Reading a nanobody interface with an SRPBCC family protein

The target is an SRPBCC family protein from Marinococcus: MTKPEPISHALTFSSTFSCPAVVLFDVWTSHQHFAHWWPNDHACMYVCESVLAPQGKVLFQQVAPEGYDVWETLTYHEVKEPDSITYTKSFSSPEGEALVLPWMSSFPLEVWHKVTFQEEGSATILTIEEAPYRATEAENQAFWFLREAILTVLKRKMERLEEYVAKLPKE

The starting nanobody, numbered sequentially along its chain: QVQLQESGGGLVQPGGSLRLSCAASGSIFRDSFMGWYRQAPGKQREPVAISNRDGTATYAEPVKGRFTISRDNAQNKVYLQMNSLKPEDTAVYYCWLPEPQRFRASWGQGTQVTVSS

Predicted starting complex, target first:
């Protein structure tokens, strides 16, 4: 099992959490937790499918009062609990068929992700890598074109995860 | 939602220049992303340029070195200076303001740019 060739369009973001890696891994991968921190404020989230295993799929829906209703699916490639996961993710139909949202013309259909959980004393460093998956050159360029917008979304989502983790019961 | 109106399109000879303008109305965030897409007949819309939140710009490969995006936040405008125009630049140019947290974007109605050979 080898790391992909260097990805020239990869985006990386890191954040530190005051919890053990096993806890943060569970918060990321368990649908019970995921549904609480993934959606935007005031959005309802429904997890229709969740299988944490190589080739396992997750299918979920987010509905917000602002009038959006989006579906997403992901497929795990590697699961090394509690250290790392890799998966591809896309927007989808309710049936799980991958699609590209209209405002993201030429954006890659699927985006590869690697999430690592590195325990450092009483804290865990979470690192996220994102890159186009099996993408054309035009799709690579469209992903890179939107990189700052993607990072803005990631940063806000990590802030919500930090808030969620802070509310978890302590030992 | 922001309303966007483009202007400045027209007919120009190869090697010529045009400056597109996009006026935004309604409320916009000072640090919003704003940019330009284009669509040639029978093709999908493709990215041209985006003005990032920190004031830097990103350009699609076909236009690097020839096009310059700029913005005037006080007047809620974004500009696209197009130099060294080529026939393959012929397209409808759309002003574009993404709202990534809402899974949508605002689009202008477009302005035609025609580079005749």
């Amino acid at each position: 099992m080898t790391k992909p060739e260097p990805i020239s369009h990869a985006l990386t973001f890191s954040s530190t959490f005051s919890c053990p890696a096993v806890v943060l891994f569970d918060v990321w991968t368990s649908h019970q937790h995921f549904a609480h921190w993934w959606p935007n404020d005031h959005a309802c989230m429904y997890v229709c499918e969740s299988v944490l295993a190589p080739q396992g799929k997750v299918l979920f829906q987010q509905v917000a009062p602002e009038g959006y209703d989006v579906w997403e699916t992901l497929t795990y490639h590697e699961v090394k609990e509690p250290d790392s996961i890799t998966y591809t993710k896309s927007f989808s139909s309710p049936e799980g068929e991958a699609l590209v949202l209209p405002w993201m013309s030429s954006f890659p259909l699927e985006v590869w992700h690697k999430v690592t959980f590195q325990e450092e004393g009483s804290a865990t460093i979470l690192t996220i890598e994102e890159a186009p998956y099996r993408a054309t050159e035009a799709e690579n360029q469209a992903f890179w074109f939107l990189r700052e917008a993607i990072l803005t979304v990631l940063k806000r989502k990590m802030e919500r995860l930090e808030e969620y983790v802070a509310k978890l019961p302590k030992e | 939602q922001v309303q966007l109106q483009e202007s400045g399109g027209g007919l120009v000879q190869p090697g010529g220049s045009l400056r597109l303008s996009c006026a935004a109305s309604g409320s916009i965030f000072r640090d919003s992303f704003m940019g330009w897409y284009r669509q040639a007949p029978g093709k999908q819309r493709e990215p041209v340029a985006i003005s990032n939140r920190d004031g830097t710009a990103t350009y699609a490969e076909p236009v690097k070195g020839r096009f310059t995006i700029s913005r005037d936040n006080a007047q809620n405008k974004v500009y696209l200076q197009m130099n060294s125009l080529k026939p393959e630049d012929t397209a409808v140019y759309y002003c574009w303001l993404p709202e990534p947290q809402r899974f949508r974007a605002s689009w202008g109605q477009g302005t035609q740019v025609t580079v005749s050979s």

All structures and binding outcomes here come from computation, and none is an experimental measurement.

What happens when the binder changes threonine 58 to tryptophan and glutamine 101 to aspartate? Thr58, in CDR2, rests against target Phe145. Gln101, in CDR3, lies against target Arg156 and makes a backbone hydrogen bond to target Asn40.

Prediction: The candidate is inferior by the score and is dropped. Trp58 meets target Arg147 and Glu148 instead of Phe145, while Asp101 forms a salt bridge with Arg156. Binder Arg30 also ends up near that arginine, and repulsion may offset the new bridge, but neither mutation can be blamed individually.

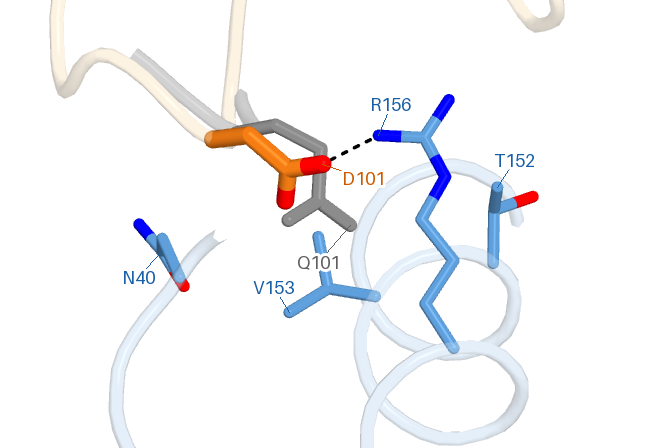
Glutamine 101 to aspartate near target Asn40 and Arg156, with the old side chain gray, the new one orange and target residues blue. These views use one predicted model apiece and draw its polar contacts as dashes; only those that persist from model to model count as bonds in the text.

What about proline 98 to leucine with glutamine 101 to leucine, both in CDR3? Pro98 touches target Trp103, and Gln101 again starts beside target Asn40 and Arg156.

Prediction: Superior by the score, this candidate becomes the parent sequence. Leu98 stays against Trp103. Binder Leu101 keeps the earlier contacts and adds target Val153. A nonpolar side chain plausibly suits that valine and the hydrocarbon stem of Arg156, although the two mutations share the credit.

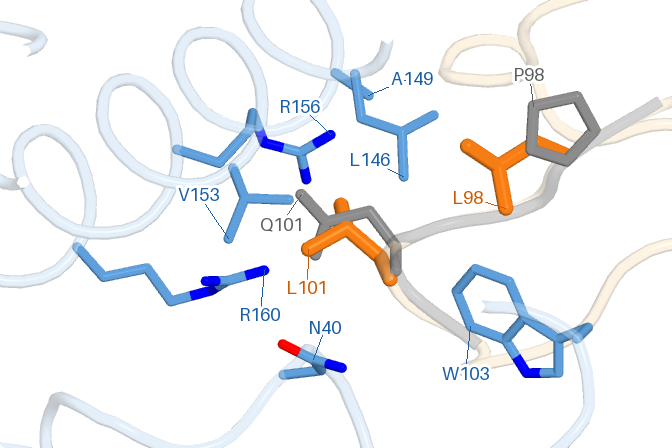
Proline 98 to leucine and glutamine 101 to leucine, with target Trp103, Val153 and Arg156.

How does threonine 56 to serine fare? In the parent sequence, this CDR2 residue leans on target Glu148.

Prediction: The two are about level by the score, so the parent sequence stays. Serine lacks threonine's methyl group and makes no lasting contact, suggesting that this touch contributes little.

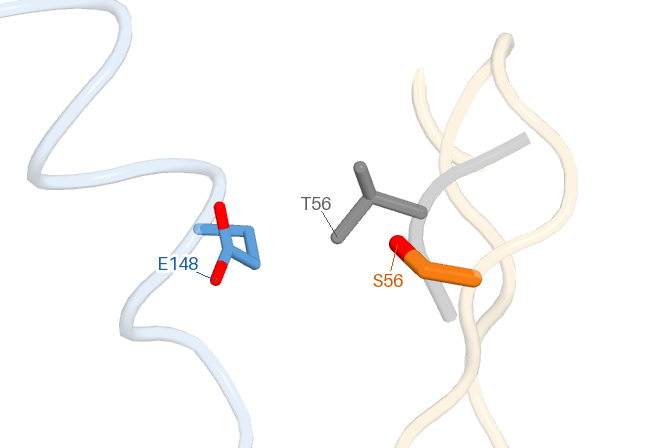
Threonine 56 to serine beside target Glu148.

Suppose CDR3 takes leucine 101 to threonine and arginine 102 to histidine? Binder Leu101 contacts target Asn40, Val153 and Arg156, while Arg102 forms a salt bridge with target Glu66.

Prediction: This pair is inferior by the score and is set aside. Thr101 hydrogen bonds to Arg156 but leaves Val153, and His102 trades the salt bridge for target Asn40 and Tyr68. Binder Phe103 also loses target Tyr68 and Val70. The new polar contacts apparently fail to repay these losses.

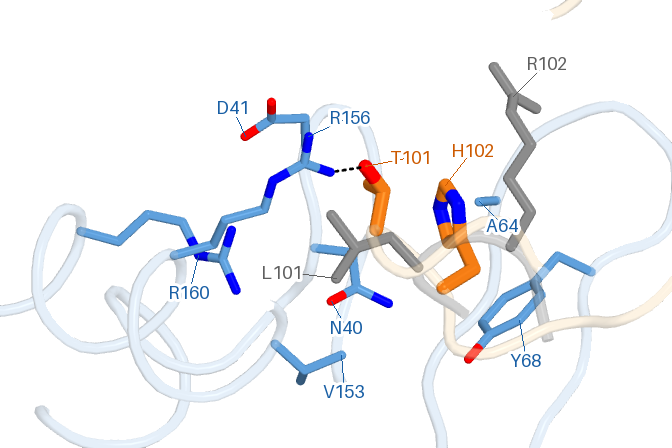
Leucine 101 to threonine and arginine 102 to histidine, with target Asn40, Tyr68, Val153 and Arg156.

What follows from phenylalanine 103 to tryptophan? This CDR3 ring sits against Tyr68, Val70 and Phe91 on the target's strands, and it has a backbone hydrogen bond to target Trp103.

Prediction: The candidate is comparable by the score and is not kept. The larger ring retains Phe91 and the backbone bond but leaves Tyr68 and Val70, reaching target Trp103, Phe107, Leu146, Ala149, Ile150 and Val153. Meanwhile binder Leu101 loses Val153. One set of hydrophobic contacts seems simply to replace another.

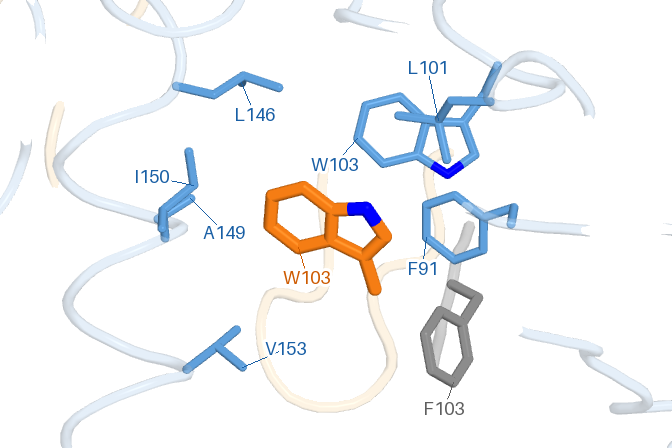
Phenylalanine 103 to tryptophan among target Phe91, Trp103, Leu146, Ile150 and Val153.

Where does tryptophan 96 to glycine lead? Trp96, at the base of CDR3, touches target Leu146.

Prediction: By the score, little changes, and the parent sequence remains. Gly96 has no stable contact with the target. Even a large aromatic residue can apparently add little to predicted binding, though that says nothing about its role in the nanobody's own stability.

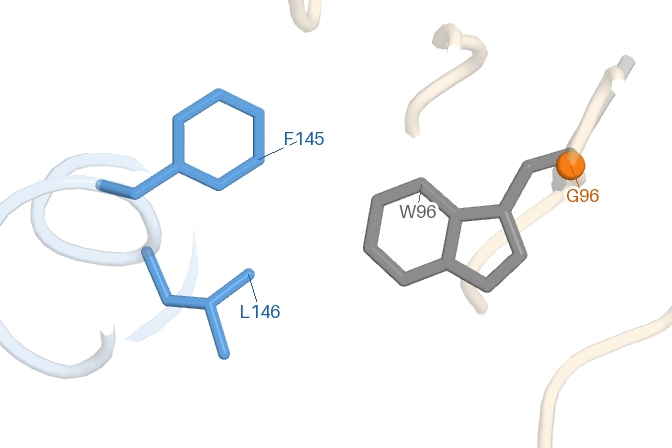
Tryptophan 96 to glycine near target Phe145 and Leu146.

What is the effect of leucine 98 to histidine? Binder Leu98 lies against the ring of target Trp103.

Prediction: The result is roughly a tie by the score, and leucine stays. His98 only grazes target Trp103 and Ala149, so snug packing here seems dispensable. This hints that position 101 mattered more in the earlier leucine pair, although removing the proline could also have helped.

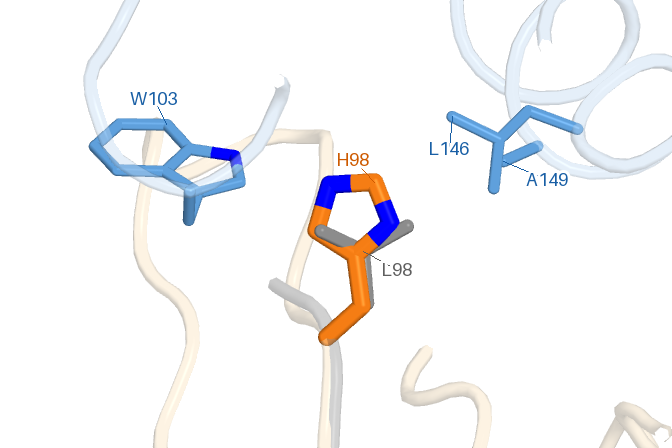
Leucine 98 to histidine near target Trp103 and Ala149.

And arginine 102 to asparagine, on its own? Binder Arg102 pairs its positive charge with target Glu66.

Prediction: By the score the candidate is inferior, so arginine is retained. Asn102 merely brushes target Asn40 and Tyr68, and framework Tyr37 loses target Phe145. A short, neutral side chain cannot make the salt bridge, a likely cost that also fits the histidine candidate.

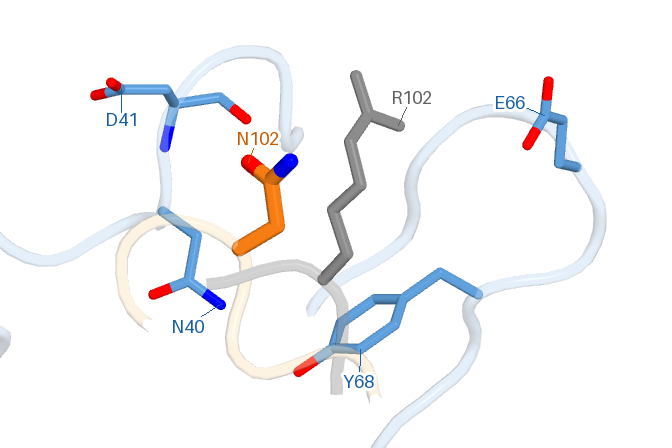
Arginine 102 to asparagine, with target Asn40, Glu66 and Tyr68.

What does phenylalanine 103 to tyrosine do? Binder Phe103 nestles against target Tyr68, Val70 and Phe91, with its backbone bond to target Trp103.

Prediction: Tyrosine is superior by the score and enters the parent sequence. Tyr103 keeps those contacts, touches target Leu101 and hydrogen bonds to target Gln62. Unlike tryptophan, it preserves the existing fit, and its added hydroxyl finds a polar partner, which probably explains the gain.

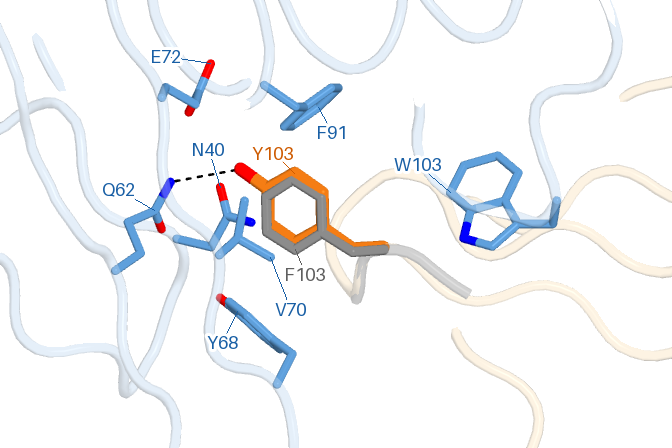
Phenylalanine 103 to tyrosine among target Gln62, Tyr68, Val70 and Phe91.

How do phenylalanine 33 to arginine and leucine 101 to tryptophan fare together? Phe33, in CDR1, covers Glu148, Ala149 and Thr152 on a target helix. Binder Leu101 sits further along it, at Val153 and Arg156.

Prediction: The candidate is far inferior by the score and is discarded. It cannot be placed reliably on the target, so its contacts are unknown. Arginine may suit the helix surface poorly despite the nearby glutamate, or tryptophan may be too bulky.

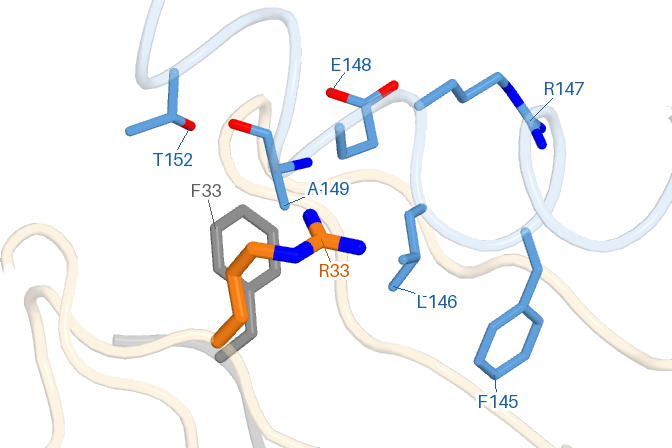
Phenylalanine 33 to arginine, overlaid on the parent's pose beside target Glu148, Ala149 and Thr152.

What if the binder instead takes phenylalanine 33 to valine and leucine 101 to proline? The old residues are the same, Phe33 against target Glu148, Ala149 and Thr152, and Leu101 against target Val153 and Arg156 with its backbone bond to Asn40.

Prediction: This one is inferior by the score by a wide margin, and the parent sequence stands. No trustworthy binding arrangement emerges. Valine offers less surface than phenylalanine, while proline restricts the loop and lacks a backbone NH. Either could be responsible.

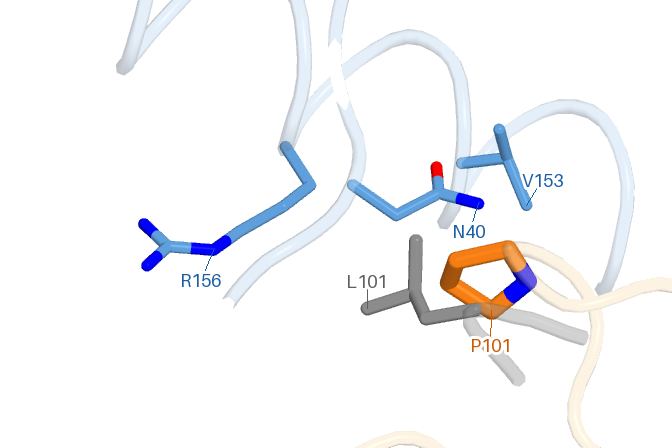
Leucine 101 to proline, with target Asn40, Val153 and Arg156.

What comes of phenylalanine 33 to proline with leucine 98 to isoleucine? Phe33 lies on the target helix around Ala149, and Leu98 on target Trp103.

Prediction: Far inferior by the score, the pair is not carried forward. Ile98 still touches Trp103, but Pro33 has no steady partner, and binder Thr56 and Pro100 lose target Glu148 and Val153 respectively. New contacts from binder Asn52, Thr58 and Trp96 evidently do not compensate. Losing the ring at 33 is the likelier cause, though it is not tested alone.

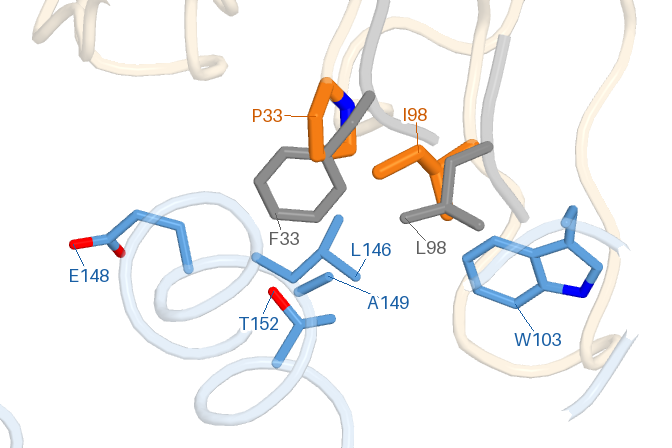
Phenylalanine 33 to proline and leucine 98 to isoleucine, with target Trp103, Glu148, Ala149 and Thr152.

How about leucine 98 to arginine with arginine 104 to isoleucine? Both sit in CDR3 near target Trp103, which Leu98 rests on and Arg104 only skims.

Prediction: The candidate is greatly inferior by the score and is dropped. The binder shifts position, with Arg98 just reaching target Val153 and Ile104 settling against target Glu66, Gly67 and Tyr68. Binder Thr56 and Pro100 lose their hold on the helix. A long, charged residue at 98 may fit this nonpolar area badly, but both mutations could contribute.

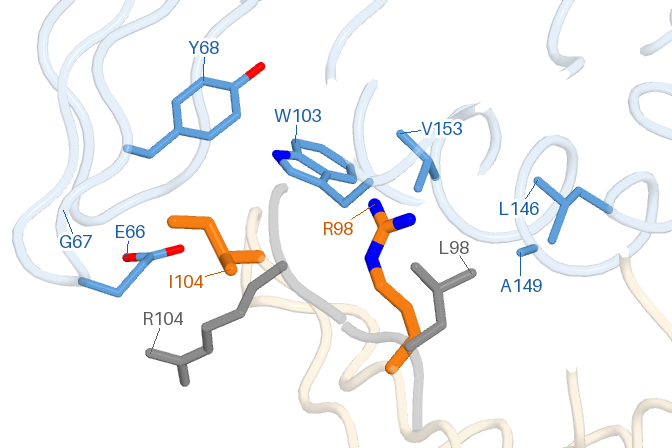
Leucine 98 to arginine and arginine 104 to isoleucine, with target Glu66, Tyr68, Trp103 and Val153.

What does threonine 58 to serine bring? Binder Thr58 is in contact with the ring of target Phe145.

Prediction: The candidate is essentially equal by the score, leaving the parent sequence in place. Ser58 has only glancing contact with target Phe145, Arg147 and Glu148. As at position 56, the methyl group appears to matter little.

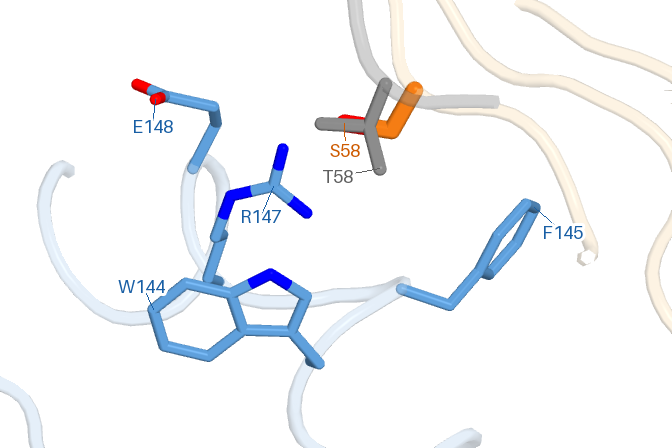
Threonine 58 to serine near target Phe145, Arg147 and Glu148.

And what of arginine 104 to isoleucine by itself? Binder Arg104 makes only faint contact with target Trp103.

Prediction: Isoleucine proves inferior by the score and is not adopted. It hardly reaches target Glu66, and the residue's own contacts do not explain the result. Elsewhere, despite some new contacts, binder Tyr103 loses its bond to target Gln62, Pro100 loses Val153 and Phe33 loses Thr152. Arg104 may therefore help position the loop. The drop is smaller than with Arg98 present, suggesting that Arg98 adds a cost there.

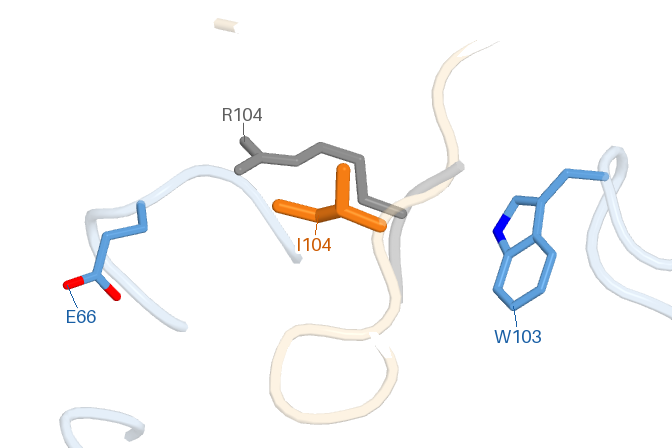
Arginine 104 to isoleucine, with target Glu66 and Trp103.

What happens with phenylalanine 33 to threonine and leucine 98 to serine? Phe33 spans target Glu148, Ala149 and Thr152, while Leu98 meets target Trp103.

Prediction: By the score this candidate is far inferior, and it is discarded. No dependable placement is found. Small polar side chains probably leave both surfaces poorly covered. Every candidate lacking Phe33 fares very badly, which implicates that ring, though each carries a second mutation.

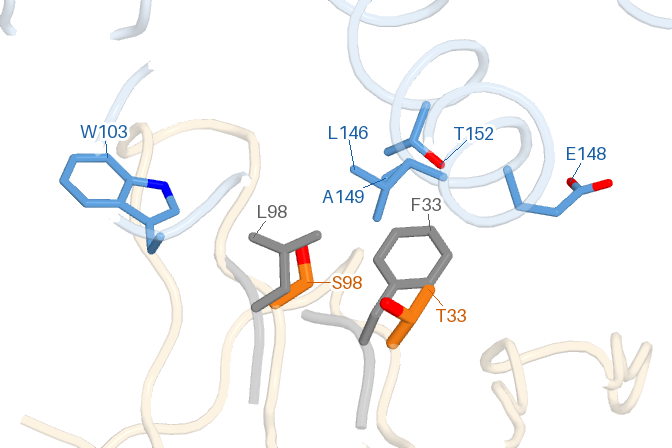
Phenylalanine 33 to threonine and leucine 98 to serine, with target Trp103, Glu148, Ala149 and Thr152.

The best design carries proline 98 to leucine, glutamine 101 to leucine and phenylalanine 103 to tyrosine. It is far superior to the start by the score, and its interface is predicted with confidence.

Its sequence is: QVQLQESGGGLVQPGGSLRLSCAASGSIFRDSFMGWYRQAPGKQREPVAISNRDGTATYAEPVKGRFTISRDNAQNKVYLQMNSLKPEDTAVYYCWLLEPLRYRASWGQGTQVTVSS

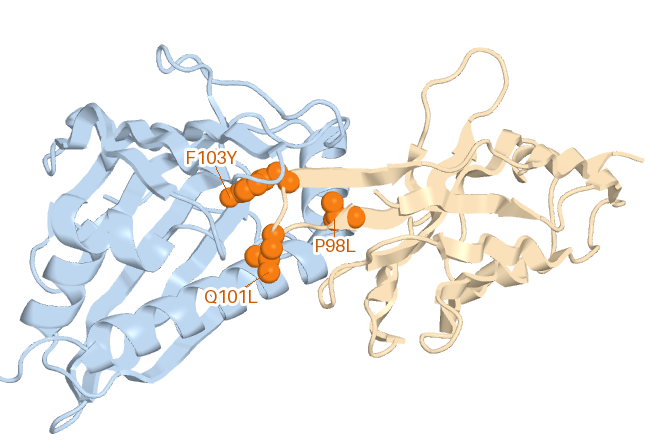
The whole final complex, with the target pale blue, the binder pale orange and the side chains that differ from the start as orange spheres.

So what does this target want from a binder? The predictions favor nonpolar cover along its helix: Phe33 over target Glu148, Ala149 and Thr152, with Pro100 and leucine at 101 meeting target Val153. Binder Tyr37, Pro47 and Ile50 gather around target Phe145, though none is varied. At binder position 103 the predictions favor tyrosine, whose ring fits against target Tyr68, Val70 and Phe91 while it hydrogen bonds to Gln62.

They also favor keeping Arg102, probably for its pairing with target Glu66, and Arg104, perhaps for the loop's placement. Serine at 56 or 58, glycine at 96 and histidine at 98 are each tolerated without gain. The predictions argue against giving up the ring at 33, placing arginine at 98, or replacing leucine at 101 with a polar, bulky or rigid residue, although all three warnings rest on paired mutations.